Fitting a helical minibinder to a universal stress protein

A tyrosine on one of the target's strands offers a binder two things at once: a backbone to hydrogen bond with and an aromatic ring to lean against. The target is a nucleotide-binding universal stress protein of the UspA family from Negativicoccus succinicivorans, and the binder is a 63-residue chain with a short leading loop and two helices.

Target sequence: MRYQTILVALDGSDHAQLALEAAVTLAEKFGSRLILTHIMDIQYFTTAWFEPPRTRSEADDRVDYKPDTEAKLKETTDYQREFGRRILATAKDHVPAGIDYEIAYTVGSPREDLLKMADTYKADLIVMGSRGMGTLASMLVGSVSSYVVQHAEVPVLVIKQ

Starting binder sequence: QIEIFKDMDEAFRDYLKMIRKIIKERIKKAKSEEFREVLKKMLKVVEKAIKEAEAEIELKKLQ

Structure prediction before any mutation:
């Protein structure tokens, strides 16, 4: 029987929330087990905070660094922690009683790690939003969902609206 | 080769350790001493955050 283990990718976006709702509907109809996942994207953080802008001169790097970099970094990491907690806590609140589910966190790259998680859990369906937190509004499909569709060895349900 | 966490505090500790690794690599590659010193300050913040995260994990075990 197909769709017995459904991997759901959650990143806090509206499209990920719609994906969760679709996965719950499928689980109600097929008796599926849900794997509710959140990937803490290391590259998204480090690009924004640890690398100077490459389009600016090295001299501009020296001028642009703030005196309170230490406090700002702590604030950012504290935010990431709380964000991860809230994504999965909120997702759990949207899963009705009687649906079997499991929580899974990883740290790394959403594109590759989502596929590795699907393999680890023997998922037979991946459900995800078409766009994530950083996807331009003009794009129909974000880079993570495009990569997953292209490389997954199981069906992928991409929720657009 | 993927490490999966069922607990957010353990995942967050691992997230901080990966940030630490990235900062250490950037310190080796930094071309200006001013930028290198900023990275060293960031490293201290992350090291402290790792210690705090580890302490919180240990407190949960006493529950």
């Amino acid at each position: 029987m197909r769709y017995q283990t459904i991997l759901v990718a959650l990143d806090g976006s509206d499209h990920a929330q719609l994906a969760l709702e679709a996965a719950v509907t499928l689980a109600e109809k097929f008796g599926s087990r849900l794997i509710l996942t959140h990937i803490m994207d290391i590259q998204y953080f480090t690009t924004a905070w640890f690398e100077p802008p490459r389009t600016r001169s090295e001299a501009d790097d020296r001028v642009d660094y703030k005196p309170d970099t230490e406090a700002k970094l702590k604030e950012t990491t504290d935010y990431q922690r709380e964000f991860g907690r809230r994504i999965l806590a909120t997702a759990k609140d949207h899963v009705p009683a009687g649906i079997d589910y499991e929580i899974a966190y990883t740290v790394g790259s959403p594109r590759e790690d989502l596929l590795k998680m699907a393999d680890t859990y023997k998922a037979d369906l991946i459900v995800m939003g078409s766009r994530g937190m950083g996807t331009l509004a003009s794009m129909l499909v974000g880079s993570v969902s495009s990569y997953v569709v292209q490389h997954a060895e199981v069906p992928v349900l991409v929720i657009k609206q | 080769q993927i490490e999966i966490f069922k607990d957010m505090d353990e995942a967050f500790r691992d997230y901080l350790k990966m940030i630490r690794k990235i900062i250490k690599e950037r310190i080796k590659k930094a071309k200006s001493e001013e930028f290198r010193e900023v990275l060293k300050k960031m490293l201290k913040v992350v090291e402290k955050a790792i210690k705090e995260a580890e302490a919180e994990i240990e407190l949960k075990k006493l529950q």

All structures here are models, so every effect on binding is a prediction and none is a measurement.

The tyrosine is the target's Y105, and the binder's loop runs alongside it. The first helix crosses the target's M40, I42 and V107, while the second lies against its E70 and L73. Each mutant is made from the working design, the best binder so far, and compared with it.

Changing I to M at position 2, in the binder's loop, leaves computed binding about level. The isoleucine rests on the target's T106, D113 and K116, and methionine trades T106 for M117. One nonpolar contact seems as good as the other, and I2 stays.

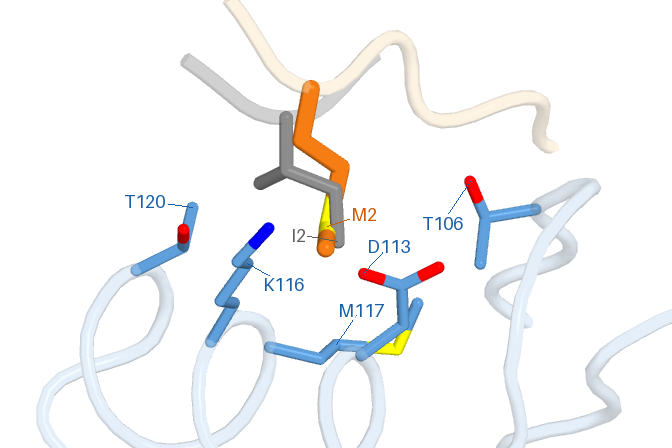
I to M at position 2 beside target T106, D113, K116 and M117, with the old side chain gray, the new one orange and target residues blue. Each close-up shows one of several predicted models, with close polar atoms joined by dashes; a bond that most other predictions lack is treated as absent in the text.

With K to Y at position 6, computed binding again holds steady. This loop lysine forms a salt bridge with the target's E102, whereas tyrosine hydrogen bonds to the target's Y121. The original ion pair appears replaceable, but the exchange earns no place in the working design.

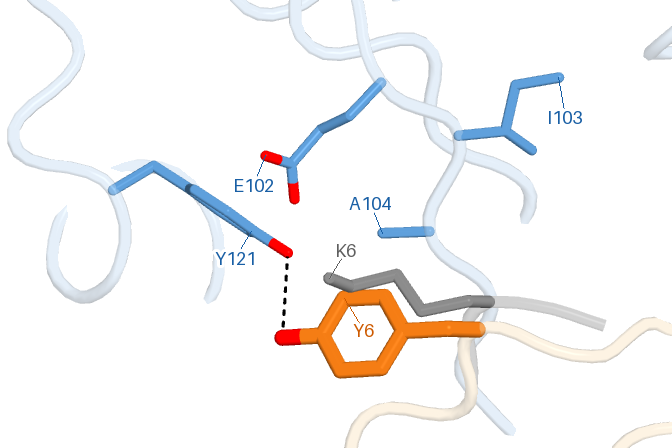
K to Y at position 6, with target E102 and Y121.

The next mutant combines E to D at position 3 with I to K at position 4, and computed binding goes down. Residue 3, previously only grazing the target, gains a backbone hydrogen bond to T106. Residue 4 stays against the target's T120 and Y121 but exchanges A104 for M117. A charge may sit poorly in this largely nonpolar patch, though the two mutations cannot be judged separately. Both are dropped.

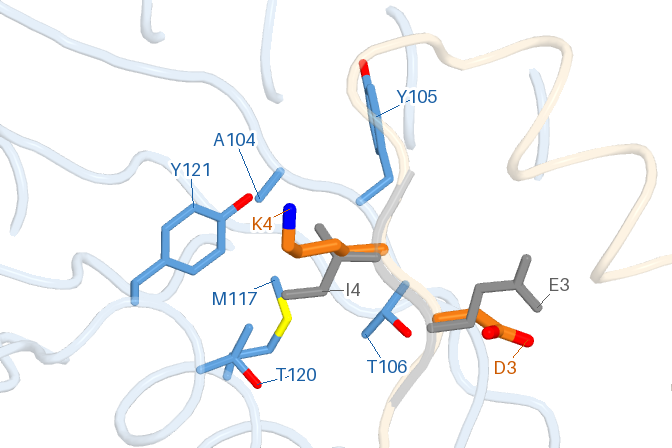
E to D at position 3 and I to K at position 4, with target A104, T106, M117, T120 and Y121.

I to N at position 2 makes little difference to computed binding. In place of isoleucine's nonpolar contacts, asparagine hydrogen bonds to the target's D113 and to the backbone of its V107. This mixed surface apparently accepts either chemistry, and the working design keeps I2.

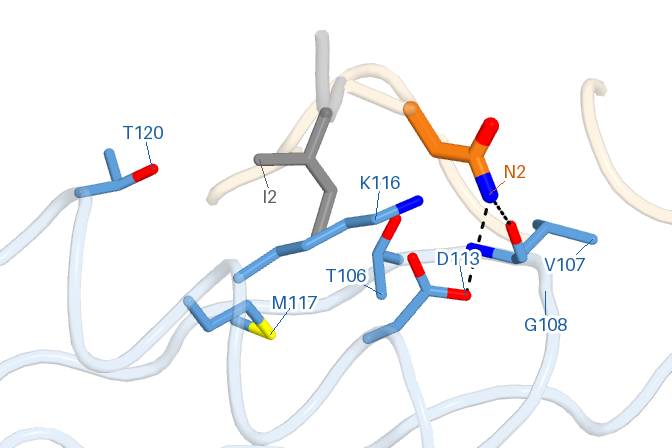
I to N at position 2, with target T106, V107, D113 and K116.

When I to F at position 19 is paired with V to I at position 38, computed binding goes down. In the first helix, I19 nestles against the target's I42 and F45, while phenylalanine instead meets T46, F50 and L73. In the second, residue 38 moves from the target's Y65 to K66. The ring may be too bulky for the original niche, but either mutation could be responsible, and neither is kept.

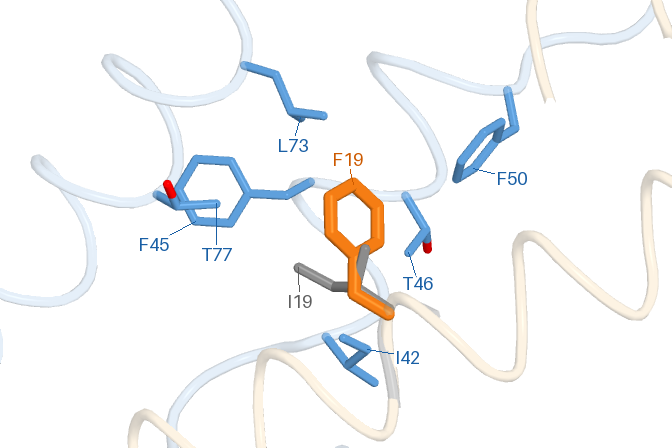
I to F at position 19, with target I42, F45, T46, F50 and L73.

A to W at position 11 together with V to K at position 45 sends computed binding sharply down. The first-helix alanine touches the target's Y105. Tryptophan reaches H38, M40, G84 and T106 too, while the binder's M8 loses its contact with M40. On the second helix, lysine forms a salt bridge to the target's E70 but gives up valine's contacts with L73 and K74. Crowding, lost nonpolar contact or both may outweigh the new interactions. The pair is rejected.

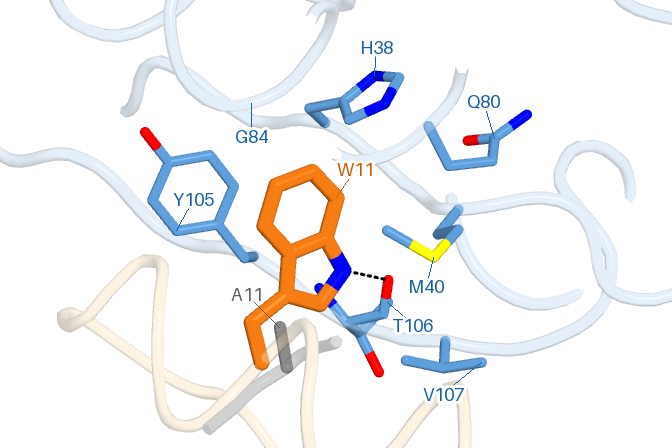
A to W at position 11, with target H38, M40, G84, Y105 and T106.

Computed binding goes down steeply with Y to D at position 15. The tyrosine projects from the first helix onto the target's M40, I42, Q80 and V107. With aspartate, the model finds no reliable placement, so new contacts cannot be described. Replacing a broad ring with a small charged group probably leaves this greasy patch unfilled, and Y15 remains.

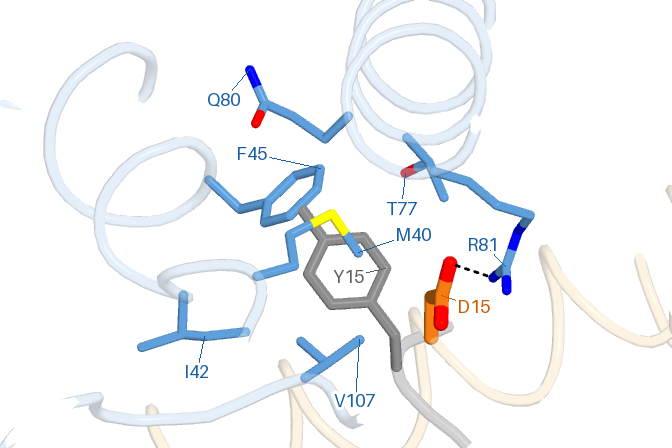
Y to D at position 15, with target M40, I42, Q80 and V107.

For L to F at position 16, computed binding goes down. Both side chains touch the target's T77, but the binder's M18 and I22, further along the first helix, lose contact with the target's I42. The larger ring may nudge the helix out of place, so leucine is retained.

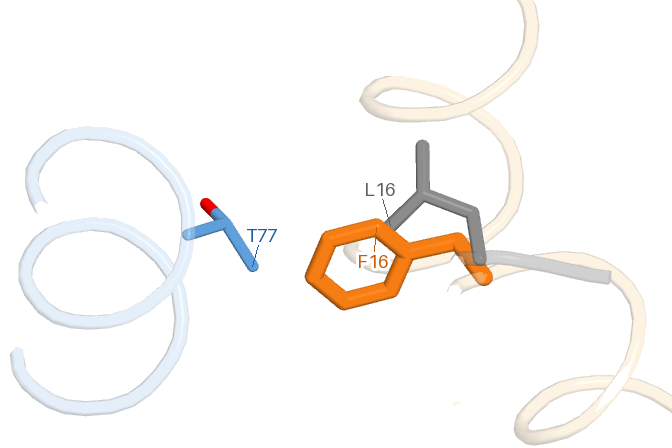
L to F at position 16, with target T77.

Y to F at position 15 is next combined with K to R at position 41, and computed binding goes up. Phenylalanine keeps the tyrosine's partners and adds the target's F45. On the second helix, arginine turns a simple contact with the target's E70 into a salt bridge. Shedding a hydroxyl in nonpolar surroundings and pairing opposite charges are both plausible gains, but their shares are unknown. Both mutations enter the working design.

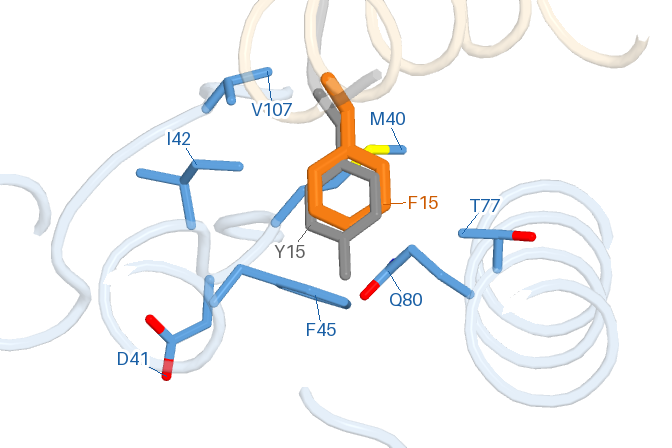
Y to F at position 15, with target M40, I42, F45, Q80 and V107.

With M to P at position 8, computed binding goes up. Proline keeps methionine's contacts with the target's G84, R85 and Y105, releases M40 and picks up L88. The binder's E3 also gains a backbone hydrogen bond to the target's T106. Proline disrupts the middle of a helix but often suits its first turn, as here, where its rigidity may help set the course of the adjoining loop. P8 is carried forward.

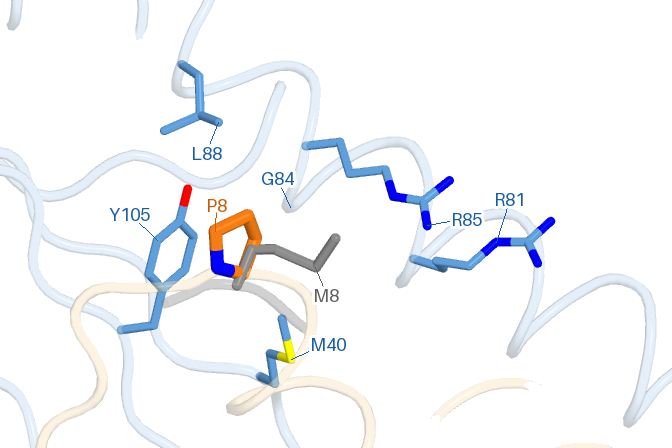
M to P at position 8, with target M40, G84, R85, L88 and Y105.

A mutant carrying I to L at position 4 and F to E at position 12 takes computed binding far down. Beforehand, I4 lies against the target's A104, M117, T120 and Y121, and F12 of the first helix covers its T77, Q80 and R81. The mutant's position on the target is too uncertain to read. Swapping a ring for a charge is the more drastic change and the likelier cause, but it is not tested alone. Neither mutation is adopted.

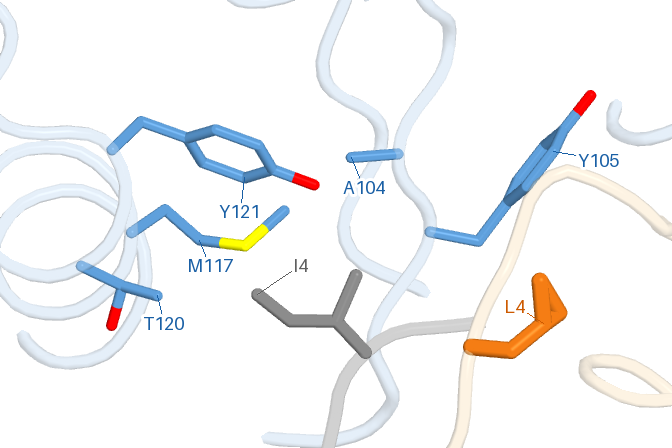
I to L at position 4, laid onto the earlier design's pose, with target A104, M117, T120 and Y121.

F to H at position 35, on the second helix, leaves computed binding essentially unchanged. Phenylalanine touches D61 and Y65 in a target loop, and histidine retains only Y65. A smaller, more polar ring seems sufficient here, though F35 stays.

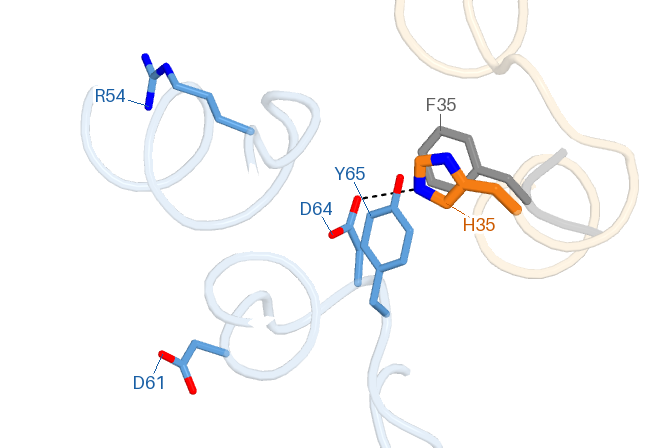
F to H at position 35, with target D61 and Y65.

Computed binding hardly moves with E to D at position 56, late in the second helix. Both acids form a salt bridge with the target's R85, which suggests that the shorter reach is enough. The working design keeps E56.

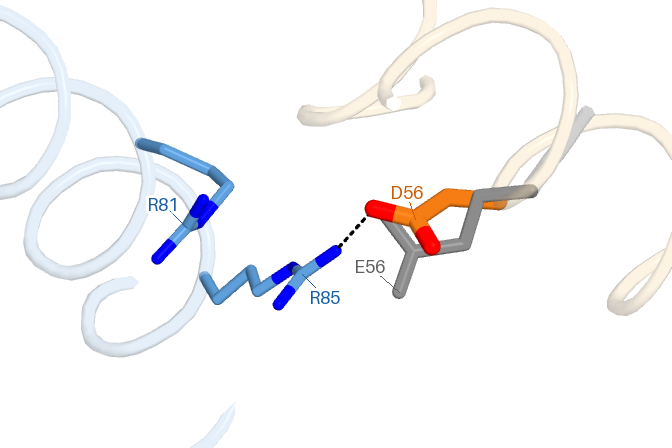
E to D at position 56, with target R81 and R85.

After F to K at position 15, computed binding goes down by a wide margin. Lysine still brushes the target's M40, F45 and V107 and hydrogen bonds to Q80, but it loses I42. As with aspartate, the likely problem is a charge where a ring covered nonpolar surface, and the hydrogen bond does not appear to compensate. F15 is retained.

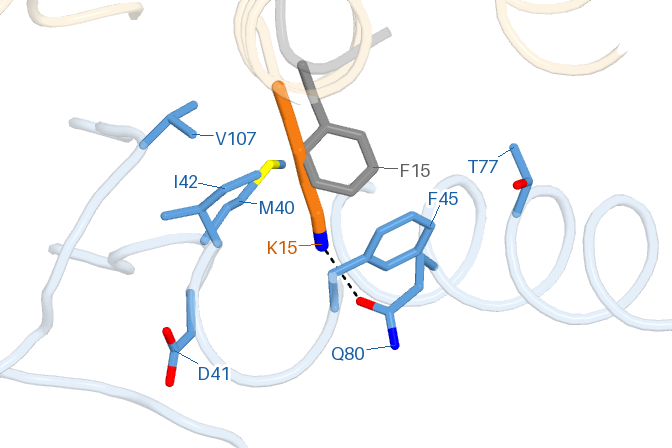
F to K at position 15, with target M40, I42, F45, Q80 and V107.

R to F at position 26, in the first helix, keeps computed binding about the same. Arginine hydrogen bonds to the backbone of the target's F50, whereas phenylalanine settles against T46 and W49. The binder's I22, I23 and M42 all lose contact with F50, so gains and losses may cancel. R26 stays.

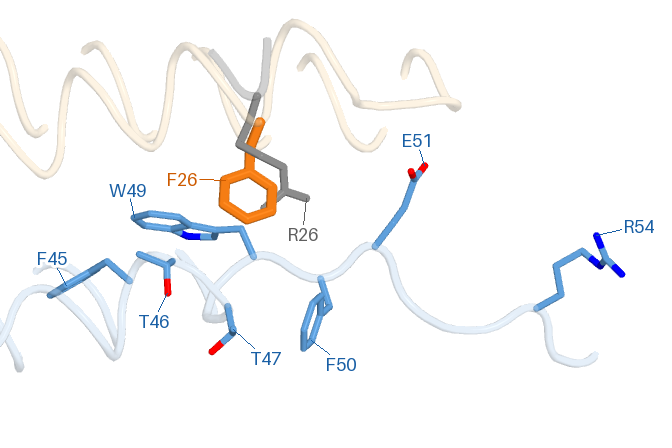
R to F at position 26, with target T46, W49 and F50.

Combining E to H at position 3 with I to V at position 19 produces no clear shift in computed binding. Residue 3 keeps its hydrogen bond to the target's T106, as befits a bond made through the backbone. Valine, like isoleucine, reaches the target's I42 and F45. With these contacts preserved and no gain, the working design is unchanged.

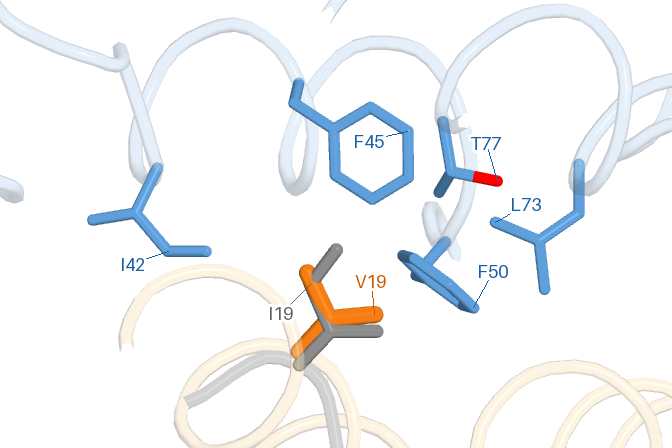
I to V at position 19, with target I42 and F45.

The best design therefore carries M to P at position 8, Y to F at position 15 and K to R at position 41. Its computed binding exceeds that of the starting binder, and its interface is modeled with confidence.

Final binder sequence: QIEIFKDPDEAFRDFLKMIRKIIKERIKKAKSEEFREVLKRMLKVVEKAIKEAEAEIELKKLQ

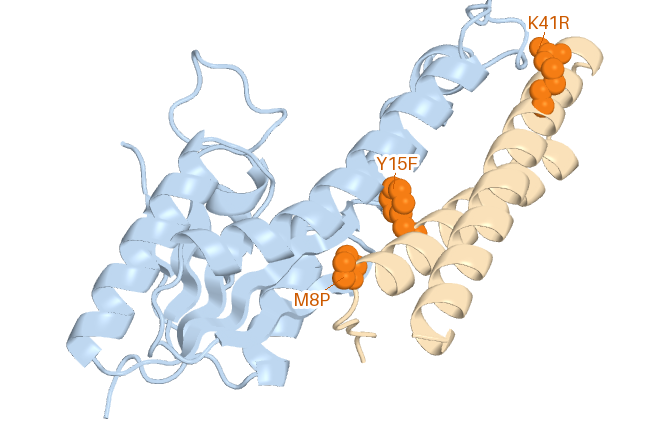
The final complex, with the target pale blue, the binder pale orange and the side chains that differ from the start as orange spheres.

The predictions favor a binder that covers the target's M40, I42, F45 and V107 with an uncharged aromatic ring at position 15. Around it, they favor leucine at 16, a compact branched residue at 19 and proline at 8, against the target's Y105 and L88. The best model also pairs the backbone of binder F5 with target Y105 and matches charges, setting binder R41 against target E70 and an acid at 56 against target R85. Binder positions 2, 3, 6, 26 and 35 tolerate the alternatives tried in mutants that leave computed binding level.

The clearest things to avoid are a charge at binder position 15 and the extra bulk of phenylalanine at 16. Evidence from paired mutations, which is less certain, also argues for keeping nonpolar side chains at 4, 12 and 45, and for avoiding large rings at 11 and 19.